An aspartate at the end of a helix marks this site on the anti-anti-sigma factor from Catenuloplanes. The starting binder, an antibody Fv, meets it with a heavy-chain arginine, while aromatic side chains rest on the helix and the loop that follows.

Target sequence: MKSEDGEGTIRLSISGDVDNDVAPALTDIIANAADQPGTGPIVVDLDRVSALTAAGIRALLEGRAAAERCDRPYRIVNVHDETAGHALRVSGLADIAEPVTVVHQRR

Starting binder: VH: EVKLHQSGAELVNPGASVKISCKAPGYNILYLSIEWVKQRPGHGLEWIGEISPFFDLINYNEKFKDKATFTADTSSNTAYMQLSSLTSDDSAVYYCAKRVEYYWGQGTTVTVSS VL: DIELTQSPSSMYASLGERVTITCKASQDIKNWLNWFQQKPGKSPKTLIYHTNNLADGVPSRFSGSGSGQDYSLIISSLEFEDMGIYYCLQSNSYPFTFGGGTKLELK

Here is the predicted structure of the unmutated complex.
């Protein structure tokens, strides 16, 4: 989706399964975001991602490369271990992948 | 070389409208930014504007704001530019291009007759 | 609007010569400068995007450099197929704007 903080940050909220059918679109969206005017970070939000396949990981890696070519910081946020966390750790994206924050409410 | 595909040449009367189409084979237009550019002999290249459907953004050059209207039809995977109230100054070649890397269409020649 | 001033407006060069074309912006465009080549009767062709990224299929004799307001396109060794008109485009601020073009002719 669109930037939320007004400093040129572009936040892309992804939902559902990121598989072979969707991965090319994800690559294109991240590249398009990186090429928008501005110098703020590209933030890929995986909070609502149901599954992240090898094709999805490649799309995220290509997205990192696109952001780097445009001198934009690149972050992956709200990573759930059960859907994406393990795959991101073994793919070389662990250093920029931020897990979802669990908030424990008192009874 | 992958190129965008534009609709064919148009010969139109003054005051009429034309609608130029732009397709990007192998891509879903929803996820692209499509640029529109005008070229008249002796005037170089002029940026008309941009449509970015996924971000719900349309940016017009103020010079063309009352002349050009952009749309994107995701069901037909086609971007459009409509030019209205045509005059001889609108006779030109019109290009679409997609970011990233600015892959260009073949151009659409619009000729406004007198 | 950001004005781009290309220099020279036209030039003659010999095969094998190093050619430099410049593009000066009226304000900082933060490396959002793109280069295109156009031959008579043809669509523009992208050479360089975001200052120094070589587009797919473009020969390595082409390169780009610059920052701030000052940008250059370099052809390290001119070849016959390099004749044409060269344009810069800034994509930092709306409206995007083109330079006036540089016509490159064989001497």
């Amino acid at each position: 989706m669109k930037s939320e903080d007004g400093e040129g940050t572009i936040r892309l909220s992804i939902s559902g399964d990121v598989d072979n059918d969707v991965a090319p679109a994800l690559t294109d969206i991240i590249a398009n975001a990186a090429d928008q005017p501005g110098t703020g970070p590209i933030v890929v939000d995986l909070d609502r991602v149901s599954a992240l396949t090898a094709a999805g990981i490649r799309a995220l890696l290509e997205g990192r490369a696109a952001a780097e070519r445009c001198d934009r910081p690149y972050r992956i946020v709200n990573v759930h271990d059960e859907t994406a966390g393990h795959a991101l750790r073994v793919s070389g994206l662990a250093d920029i992948a931020e897990p979802v924050t669990v908030v424990h409410q008192r009874r | 070389e992958v190129k965008l595909h534009q609709s064919g040449a148009e010969l139109v009367n003054p005051g009429a409208s034309v609608k130029i189409s732009c397709k990007a084979p192998g891509y879903n237009i929803l996820y692209l930014s499509i640029e529109w550019v005008k070229q008249r002999p002796g005037h170089g290249l002029e940026w008309i504007g941009e449509i970015s459907p996924f971000f719900d953004l349309i940016n017009y050059n103020e010079k063309f704001k009352d002349k050009a209207t952009f749309t994107a039809d995701t069901s037909s995977n086609t971007a459009y530019m409509q030019l209205s109230s045509l005059t001889s100054d609108d006779s030109a070649v019109y290009y679409c291009a997609k970011r990233v890397e600015y892959y260009w269409g073949q151009g659409t020649t619009v000729t406004v007759s007198s | 609007d950001i004005e781009l001033t290309q220099s020279p407006s036209s030039m003659y060069a010999s095969l094998g010569e190093r050619v430099t074309i410049t593009c000066k912006a009226s304000q900082d465009i933060k490396n959002w400068l793109n280069w295109f080549q156009q031959k008579p009767g043809k669509s523009p062709k992208t050479l360089i995007y975001h200052t120094n990224n070589l587009a797919d299929g473009v020969p390595s004799r082409f390169s780009g450099s610059g920052s701030g307001q000052d940008y250059s396109l370099i052809i390290s060794s001119l070849e016959f197929e390099d004749m044409g008109i060269y344009y810069c485009l800034q994509s930092n601020s709306y409206p995007f704007t083109f330079g006036g073009g540089t016509k490159l002719e064989l001497k």

All structures and binding effects here are computed, and none has been checked by experiment. Residues are numbered sequentially along each chain, without an antibody numbering scheme. Binder residues are labelled heavy or light, and all others belong to the target. Each candidate is made from the template, the best design so far, and compared with it.

## Candidate 1: heavy 57

Given heavy Leu57→Gln, binding is expected to improve, and this candidate becomes the template. The leucine, in CDR-H2, only grazes target Lys2 and Gln36, and the glutamine grazes just Gln36. Nearby, heavy Phe55 loses its packing against Leu12. These contacts do not explain the gain.

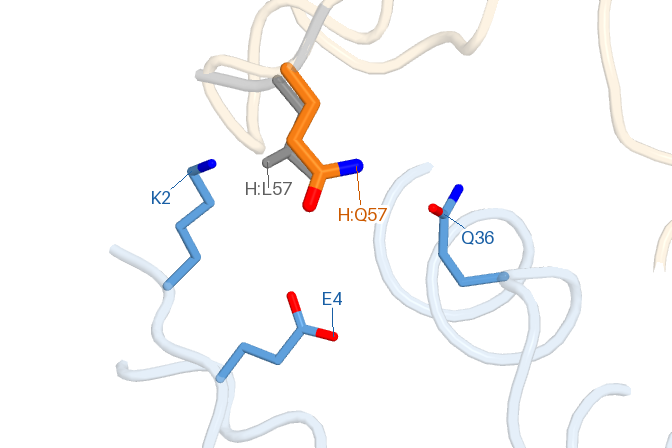
Heavy Leu57→Gln, with the old side chain in gray, the new one in orange, and target Lys2, Glu4 and Gln36 in blue. Only one of the repeated predictions is pictured each time, with dashes for its possible hydrogen bonds; the text follows the consensus of the predictions, so the two can differ.

## Candidate 2: light 53

Introduced into the template, light Asn53→Tyr produces a predicted loss in binding and is set aside. The asparagine, in CDR-L2, lies against target Arg69 and hydrogen-bonds to its backbone. Tyrosine keeps only the packing. The hydrogen bonds from light Tyr49 to Arg69 and from light His50 to the Cys70 backbone also disappear, suggesting that the ring unsettles its neighbors.

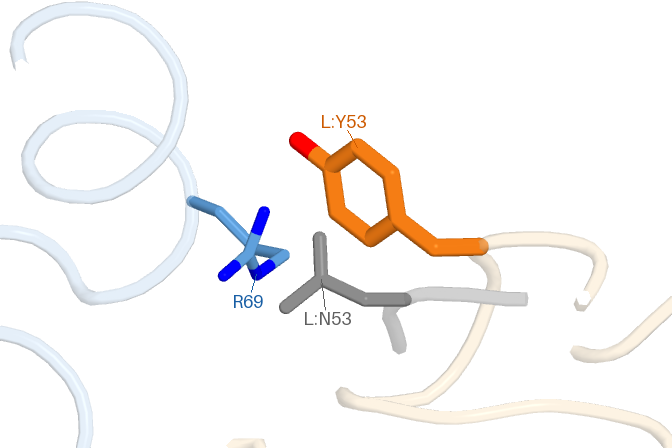
Light Asn53→Tyr beside target Arg69.

## Candidate 3: heavy 54 and 100

If the binder takes on heavy Phe54→Tyr/Val100→Tyr, its complex is predicted to form more readily, and both swaps enter the template. In CDR-H2, heavy Tyr54 keeps the phenylalanine's contacts with Met1, Lys2 and Ile29, adding packing against Leu12 and hydrogen bonds to the backbone of Met1 and Lys2.

In CDR-H3, heavy Tyr100 covers Ala31 and Asp35 as the valine does, but also reaches Ala66 and hydrogen-bonds to Arg69, while its backbone bonds to Asp35. Light Tyr49 exchanges its own Arg69 hydrogen bond for packing. Both new tyrosines plausibly suit surfaces that mix nonpolar and polar groups, but their contributions cannot be separated.

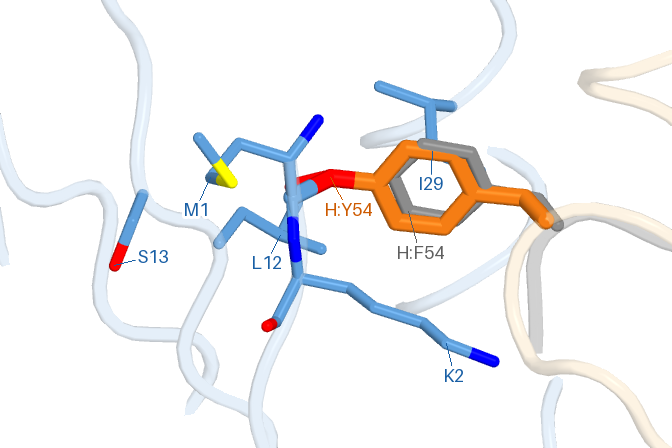
Heavy Phe54→Tyr among target Met1, Lys2, Leu12 and Ile29.

## Candidate 4: heavy 33

Between heavy Ser33→Arg and the template, the predicted binding advantage goes to the template. The serine, in CDR-H1, hydrogen-bonds to both Asn32 and Gln36. Arginine lies against both but bonds only to Asn32. Although some contacts appear elsewhere, heavy Tyr54 loses Leu12, and heavy Phe55 loses Lys2 and Gln36. The longer side chain probably crowds a space suited to serine.

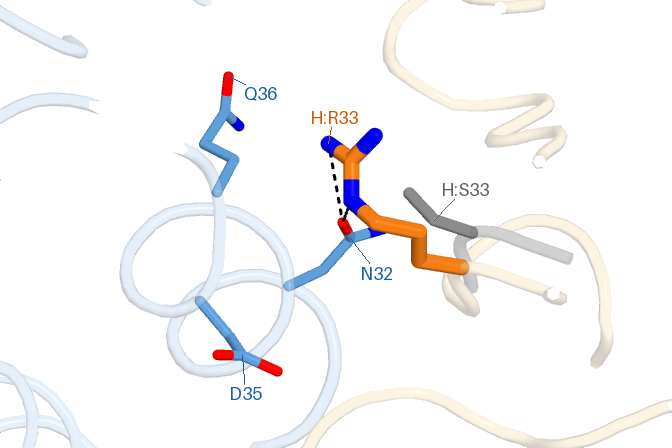
Heavy Ser33→Arg with target Asn32, Asp35 and Gln36.

## Candidate 5: heavy 55 and 100

For heavy Phe55→Leu/Tyr100→Leu, the computed binding verdict is strongly unfavorable. In the template, heavy Phe55 contacts Lys2, Ile10, Ile29, Ala33 and Gln36, while heavy Tyr100 stretches from Ala31 to Arg69. The candidate cannot be placed reliably on the target, so its contacts are unknown. Leucine may be too small to replace these rings, though either swap could be responsible.

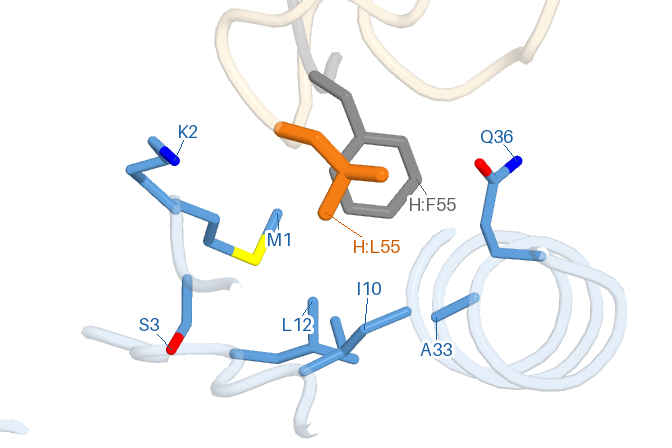
Heavy Phe55→Leu near target Lys2, Ile10, Ala33 and Gln36.

## Candidate 6: heavy 33 and light 32

Given heavy Ser33→Met/light Trp32→Leu, binding is expected to be greatly diminished. Methionine lacks the serine hydroxyl that links Asn32 and Gln36. In CDR-L1, leucine offers less surface than the tryptophan that covers Asp35, Gln36 and Cys70. No dependable model of the complex emerges, and the loss cannot be assigned to one swap.

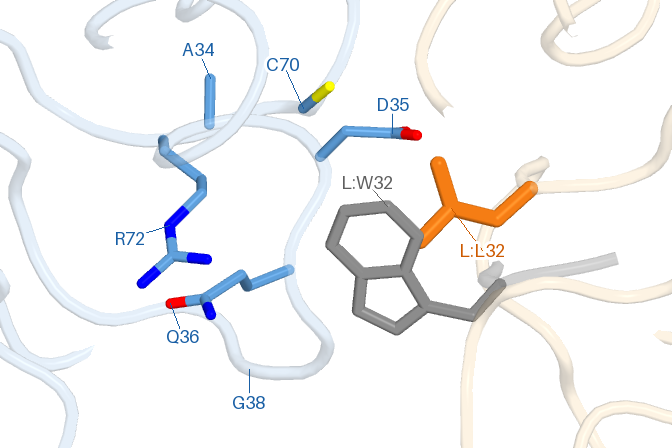
Light Trp32→Leu near target Asp35, Gln36 and Cys70.

## Candidate 7: light 96

Placed in the template, light Phe96→Glu produces a large predicted loss in binding. This CDR-L3 phenylalanine joins light Tyr94 against target Pro37, a common pairing of aromatic rings with proline. The candidate's binding geometry is uncertain, but glutamate would presumably pay to shed water beside a residue that offers no countercharge.

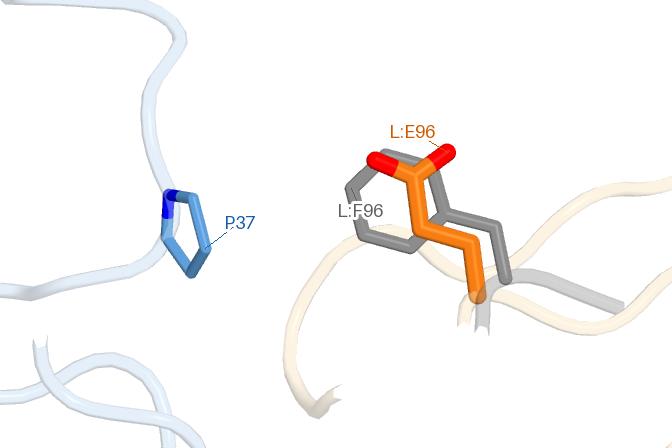
Light Phe96→Glu beside target Pro37.

## Candidate 8: light 50

If the binder undergoes light His50→Asn, its complex is predicted to form far less readily. The histidine, in CDR-L2, rests on Cys70 and hydrogen-bonds to both the Cys70 backbone and Asp71. Modelling yields no trustworthy arrangement for the candidate. Asparagine can also make hydrogen bonds, so the reach and flat face of the ring may be what matters.

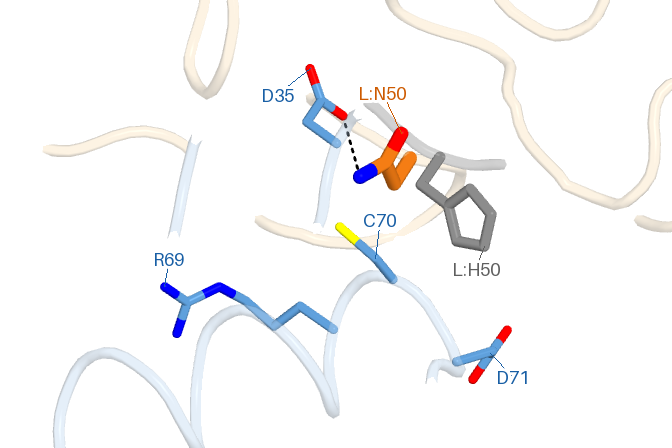
Light His50→Asn with target Arg69, Cys70 and Asp71.

## Candidate 9: light 53

Set against light Asn53→His, the template holds the advantage in predicted binding. Histidine reproduces both the asparagine's packing against Arg69 and its hydrogen bond to that residue's backbone, so the contacts leave the loss unexplained. Since tyrosine also falls short, this position may prefer a compact amide to a ring.

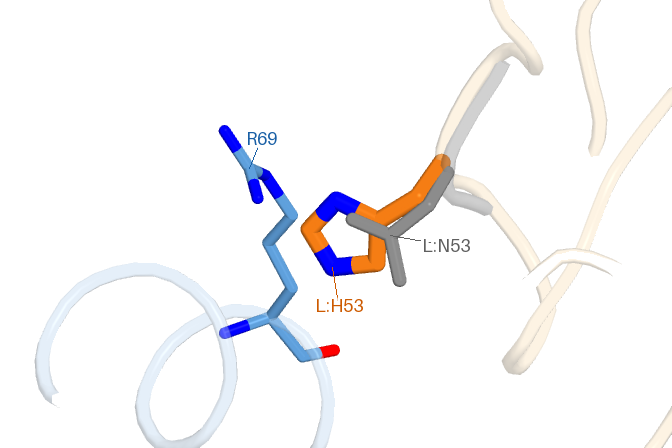
Light Asn53→His next to target Arg69.

## Candidate 10: heavy 99

For heavy Arg99→Lys, the modelled binding verdict is strongly unfavorable. The CDR-H3 arginine engages Asp35 through packing, a salt bridge and a hydrogen bond to its backbone. Lysine keeps the first two but loses the third, and heavy Ser33 loses its bonds to Asn32 and Gln36. A new salt bridge from heavy Lys98 to Asp28 does not compensate. Charge alone seems insufficient here, perhaps because arginine's branched guanidinium group can serve several acceptors at once.

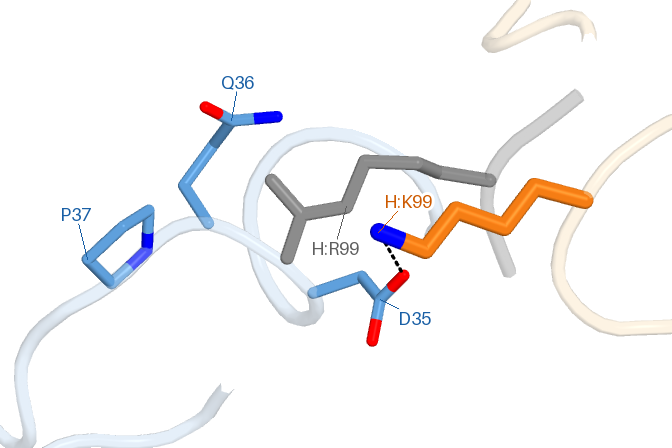
Heavy Arg99→Lys with target Asp35, Gln36 and Pro37.

## Candidate 11: heavy 31 and 54

Given heavy Tyr31→Ile/Tyr54→Arg, much weaker binding is expected. Heavy Tyr31, in CDR-H1, lies on Ala25 and Ile29, while heavy Tyr54 covers Met1, Lys2, Leu12 and Ile29. The candidate has no reliable placement. Removing two rings from this largely nonpolar patch and bringing a positive charge near Lys2 could both hurt, but neither swap is tested alone.

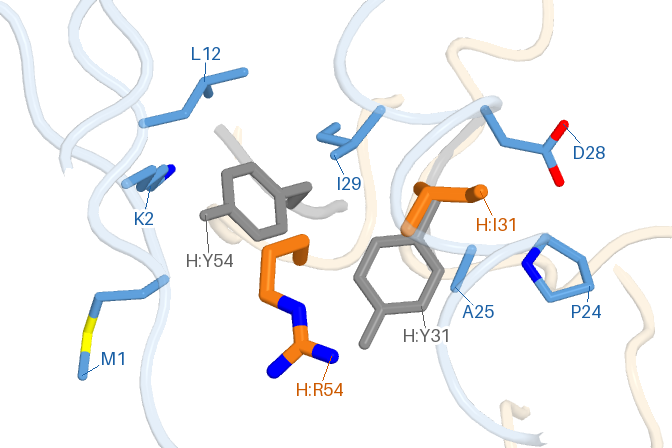
Heavy Tyr31→Ile/Tyr54→Arg laid onto the template's pose, with target Met1, Lys2, Leu12, Ala25 and Ile29.

## Candidate 12: heavy 33 and 54

Introduced into the template, heavy Ser33→Leu/Tyr54→Phe produces a steep loss in computed binding. Each swap removes a hydroxyl, from a serine bonded to Asn32 and Gln36 and from a tyrosine bonded to the backbone of Met1 and Lys2. The new contacts cannot be established. Earlier templates accommodate heavy Phe54, which casts suspicion on the leucine without isolating it.

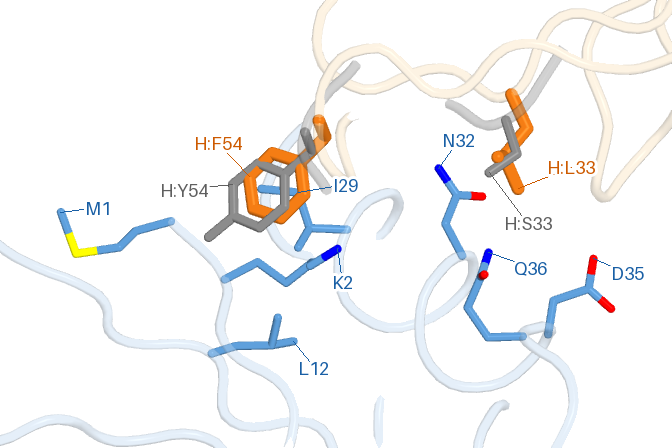
Heavy Ser33→Leu/Tyr54→Phe among target Met1, Lys2, Asn32 and Gln36.

## Candidate 13: light 32

If the binder undergoes light Trp32→Arg, its complex is predicted to form more readily, and this candidate becomes the template. The tryptophan simply lies against Asp35, Gln36 and Cys70. Arginine forms a salt bridge with Asp35, contacts Pro37 and hydrogen-bonds to the backbone of Ala34, Asp35, Gln36 and Gly38. Heavy Tyr100 picks up the contact with Cys70.

The carboxyl end of a helix presents carbonyl oxygens that lack partners within the helix, making it a natural place for a positively charged donor. That match appears to outweigh any repulsion from nearby target Arg72.

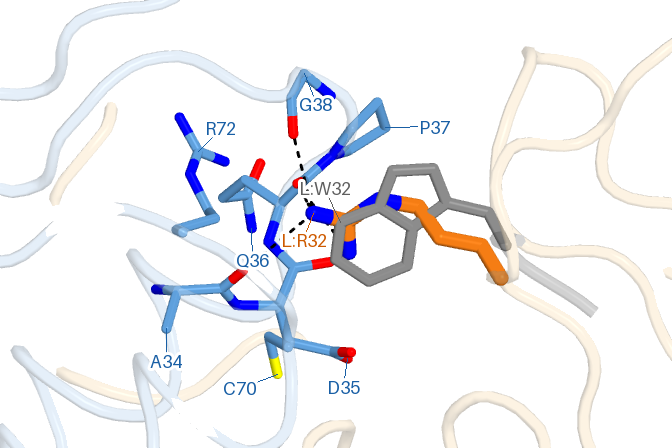
Light Trp32→Arg with target Ala34, Asp35, Gln36, Pro37, Gly38 and Arg72.

## Candidate 14: heavy 55

Between heavy Phe55→Tyr and the template, predicted binding favors the template. The phenylalanine sits against Ile10, Ile29, Ala33 and Gln36. Tyrosine keeps Gln36 but trades the three nonpolar partners for Lys2 and Asn32, hydrogen-bonding to the latter. The backbone of heavy Tyr31 loses its own bond to Asn32, and heavy Tyr54 loses Leu12. The hydroxyl seems to draw the ring off its hydrophobic seat.

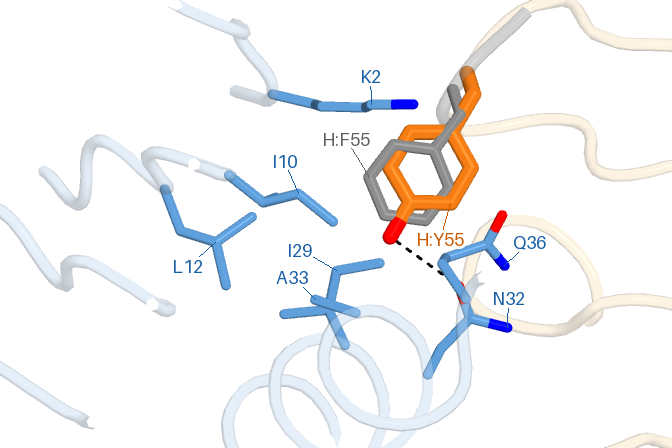
Heavy Phe55→Tyr among target Lys2, Ile10, Ile29, Asn32, Ala33 and Gln36.

## Candidate 15: heavy 33

For heavy Ser33→Phe, the predicted binding verdict is sharply unfavorable. The serine's hydrogen bonds to Asn32 and Gln36 give way to packing against Ala25, Asp28 and Ile29, farther back along the helix. Heavy Arg99 loses its bond to the Asp35 backbone, heavy Phe55 loses Gln36, and heavy Tyr27 loses Asp28. The binder apparently shifts to make room for the ring.

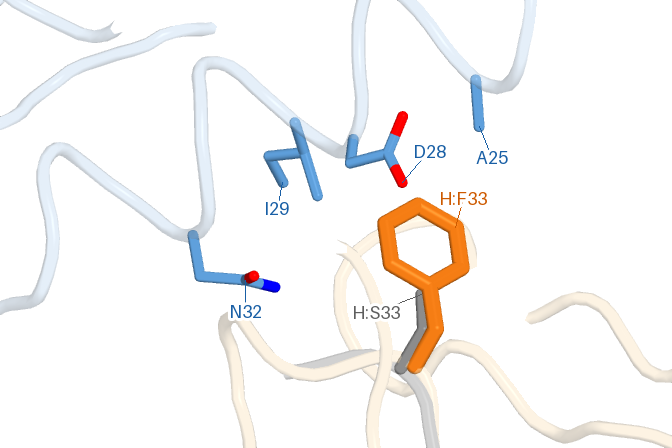
Heavy Ser33→Phe, with the old binder laid onto the new pose, near target Ala25, Asp28, Ile29 and Asn32.

## Candidate 16: heavy 99 and light 92

Given heavy Arg99→Ser/light Asn92→His, binding is expected to fall steeply. The arginine's salt bridge and hydrogen bonds around Asp35 and Gln36 shrink to a hydrogen bond from serine to Asp35. Light Arg32 also loses its salt bridge, and heavy Phe55 leaves Ile10 and Ile29. At light 92, in CDR-L3, either residue only brushes Pro37. The heavy swap is the likelier cause, in keeping with the lysine result, though this pair cannot prove it.

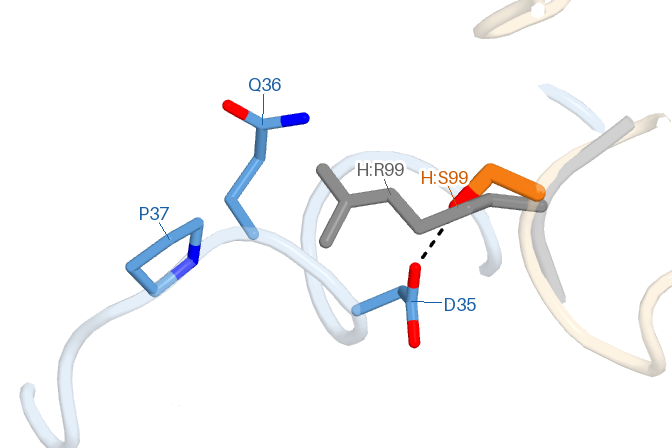
Heavy Arg99→Ser beside target Asp35, Gln36 and Pro37.

## Candidate 17: heavy 31 and 100

Placed in the template, heavy Tyr31→Phe/Tyr100→Ile produces a predicted loss in binding. Heavy Phe31 preserves the tyrosine's contacts with Ala25, Ile29 and Asn32. Heavy Ile100 retains only packing against Asp35, giving up Ala31, Ala66, Cys70 and the hydrogen bonds to Asp35 and Arg69. Although light Tyr49 regains its bond to Arg69, isoleucine's shorter reach probably accounts for the decline, an inference that the paired swaps leave unconfirmed.

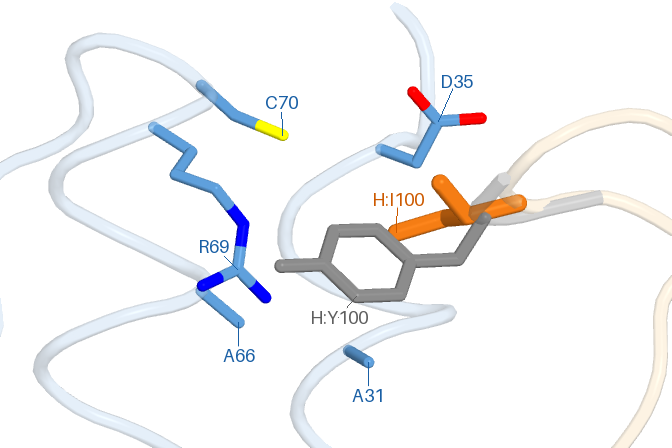
Heavy Tyr100→Ile with target Ala31, Asp35, Ala66, Arg69 and Cys70.

## The resulting design

The best design overall is candidate 13, which carries heavy Leu57→Gln/Phe54→Tyr/Val100→Tyr and light Trp32→Arg. It is predicted to bind far better than the starting binder, and its interface is modelled with confidence.

Final binder: VH: EVKLHQSGAELVNPGASVKISCKAPGYNILYLSIEWVKQRPGHGLEWIGEISPYFDQINYNEKFKDKATFTADTSSNTAYMQLSSLTSDDSAVYYCAKRYEYYWGQGTTVTVSS VL: DIELTQSPSSMYASLGERVTITCKASQDIKNRLNWFQQKPGKSPKTLIYHTNNLADGVPSRFSGSGSGQDYSLIISSLEFEDMGIYYCLQSNSYPFTFGGGTKLELK

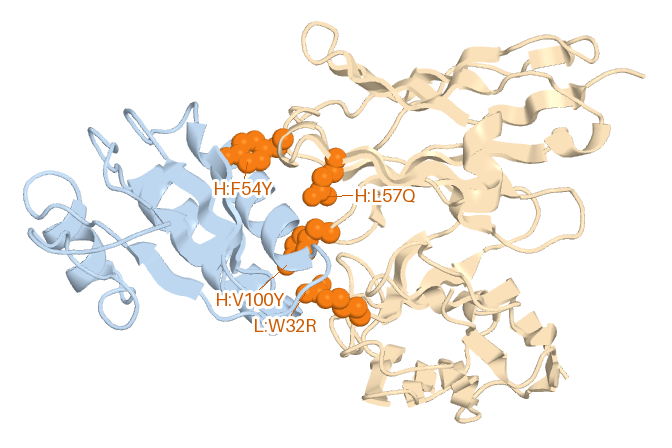
The whole final complex, with the target in pale blue, the binder in pale orange, and side chains that differ from the start as orange spheres.

## What the target wants

The predictions favor arginines at heavy 99 and light 32, which engage both the charge of target Asp35 and the backbone at the end of its helix. Beside them, heavy 33 does best as a small, polar serine linking Asn32 and Gln36.

Aromatic side chains are favored around this polar center. Phenylalanine at heavy 55 suits the hydrophobic patch of Ile10, Ile29 and Ala33, heavy Tyr31 covers Ala25 and Ile29, and light Tyr94 and light Phe96 hold Pro37. Tyrosines at heavy 54 and 100, favored as a pair, combine packing with hydrogen bonds to the target's amino-terminal backbone and to Arg69. Along Arg69 to Asp71, the preferred partners are light His50 and light Asn53.

The predictions argue against bulk at heavy 33, rings at light 53, a negative charge facing Pro37 and a hydroxyl at heavy 55. Even conservative swaps call for care: lysine at heavy 99 keeps the charge but loses hydrogen bonds, and predicted binding falls sharply.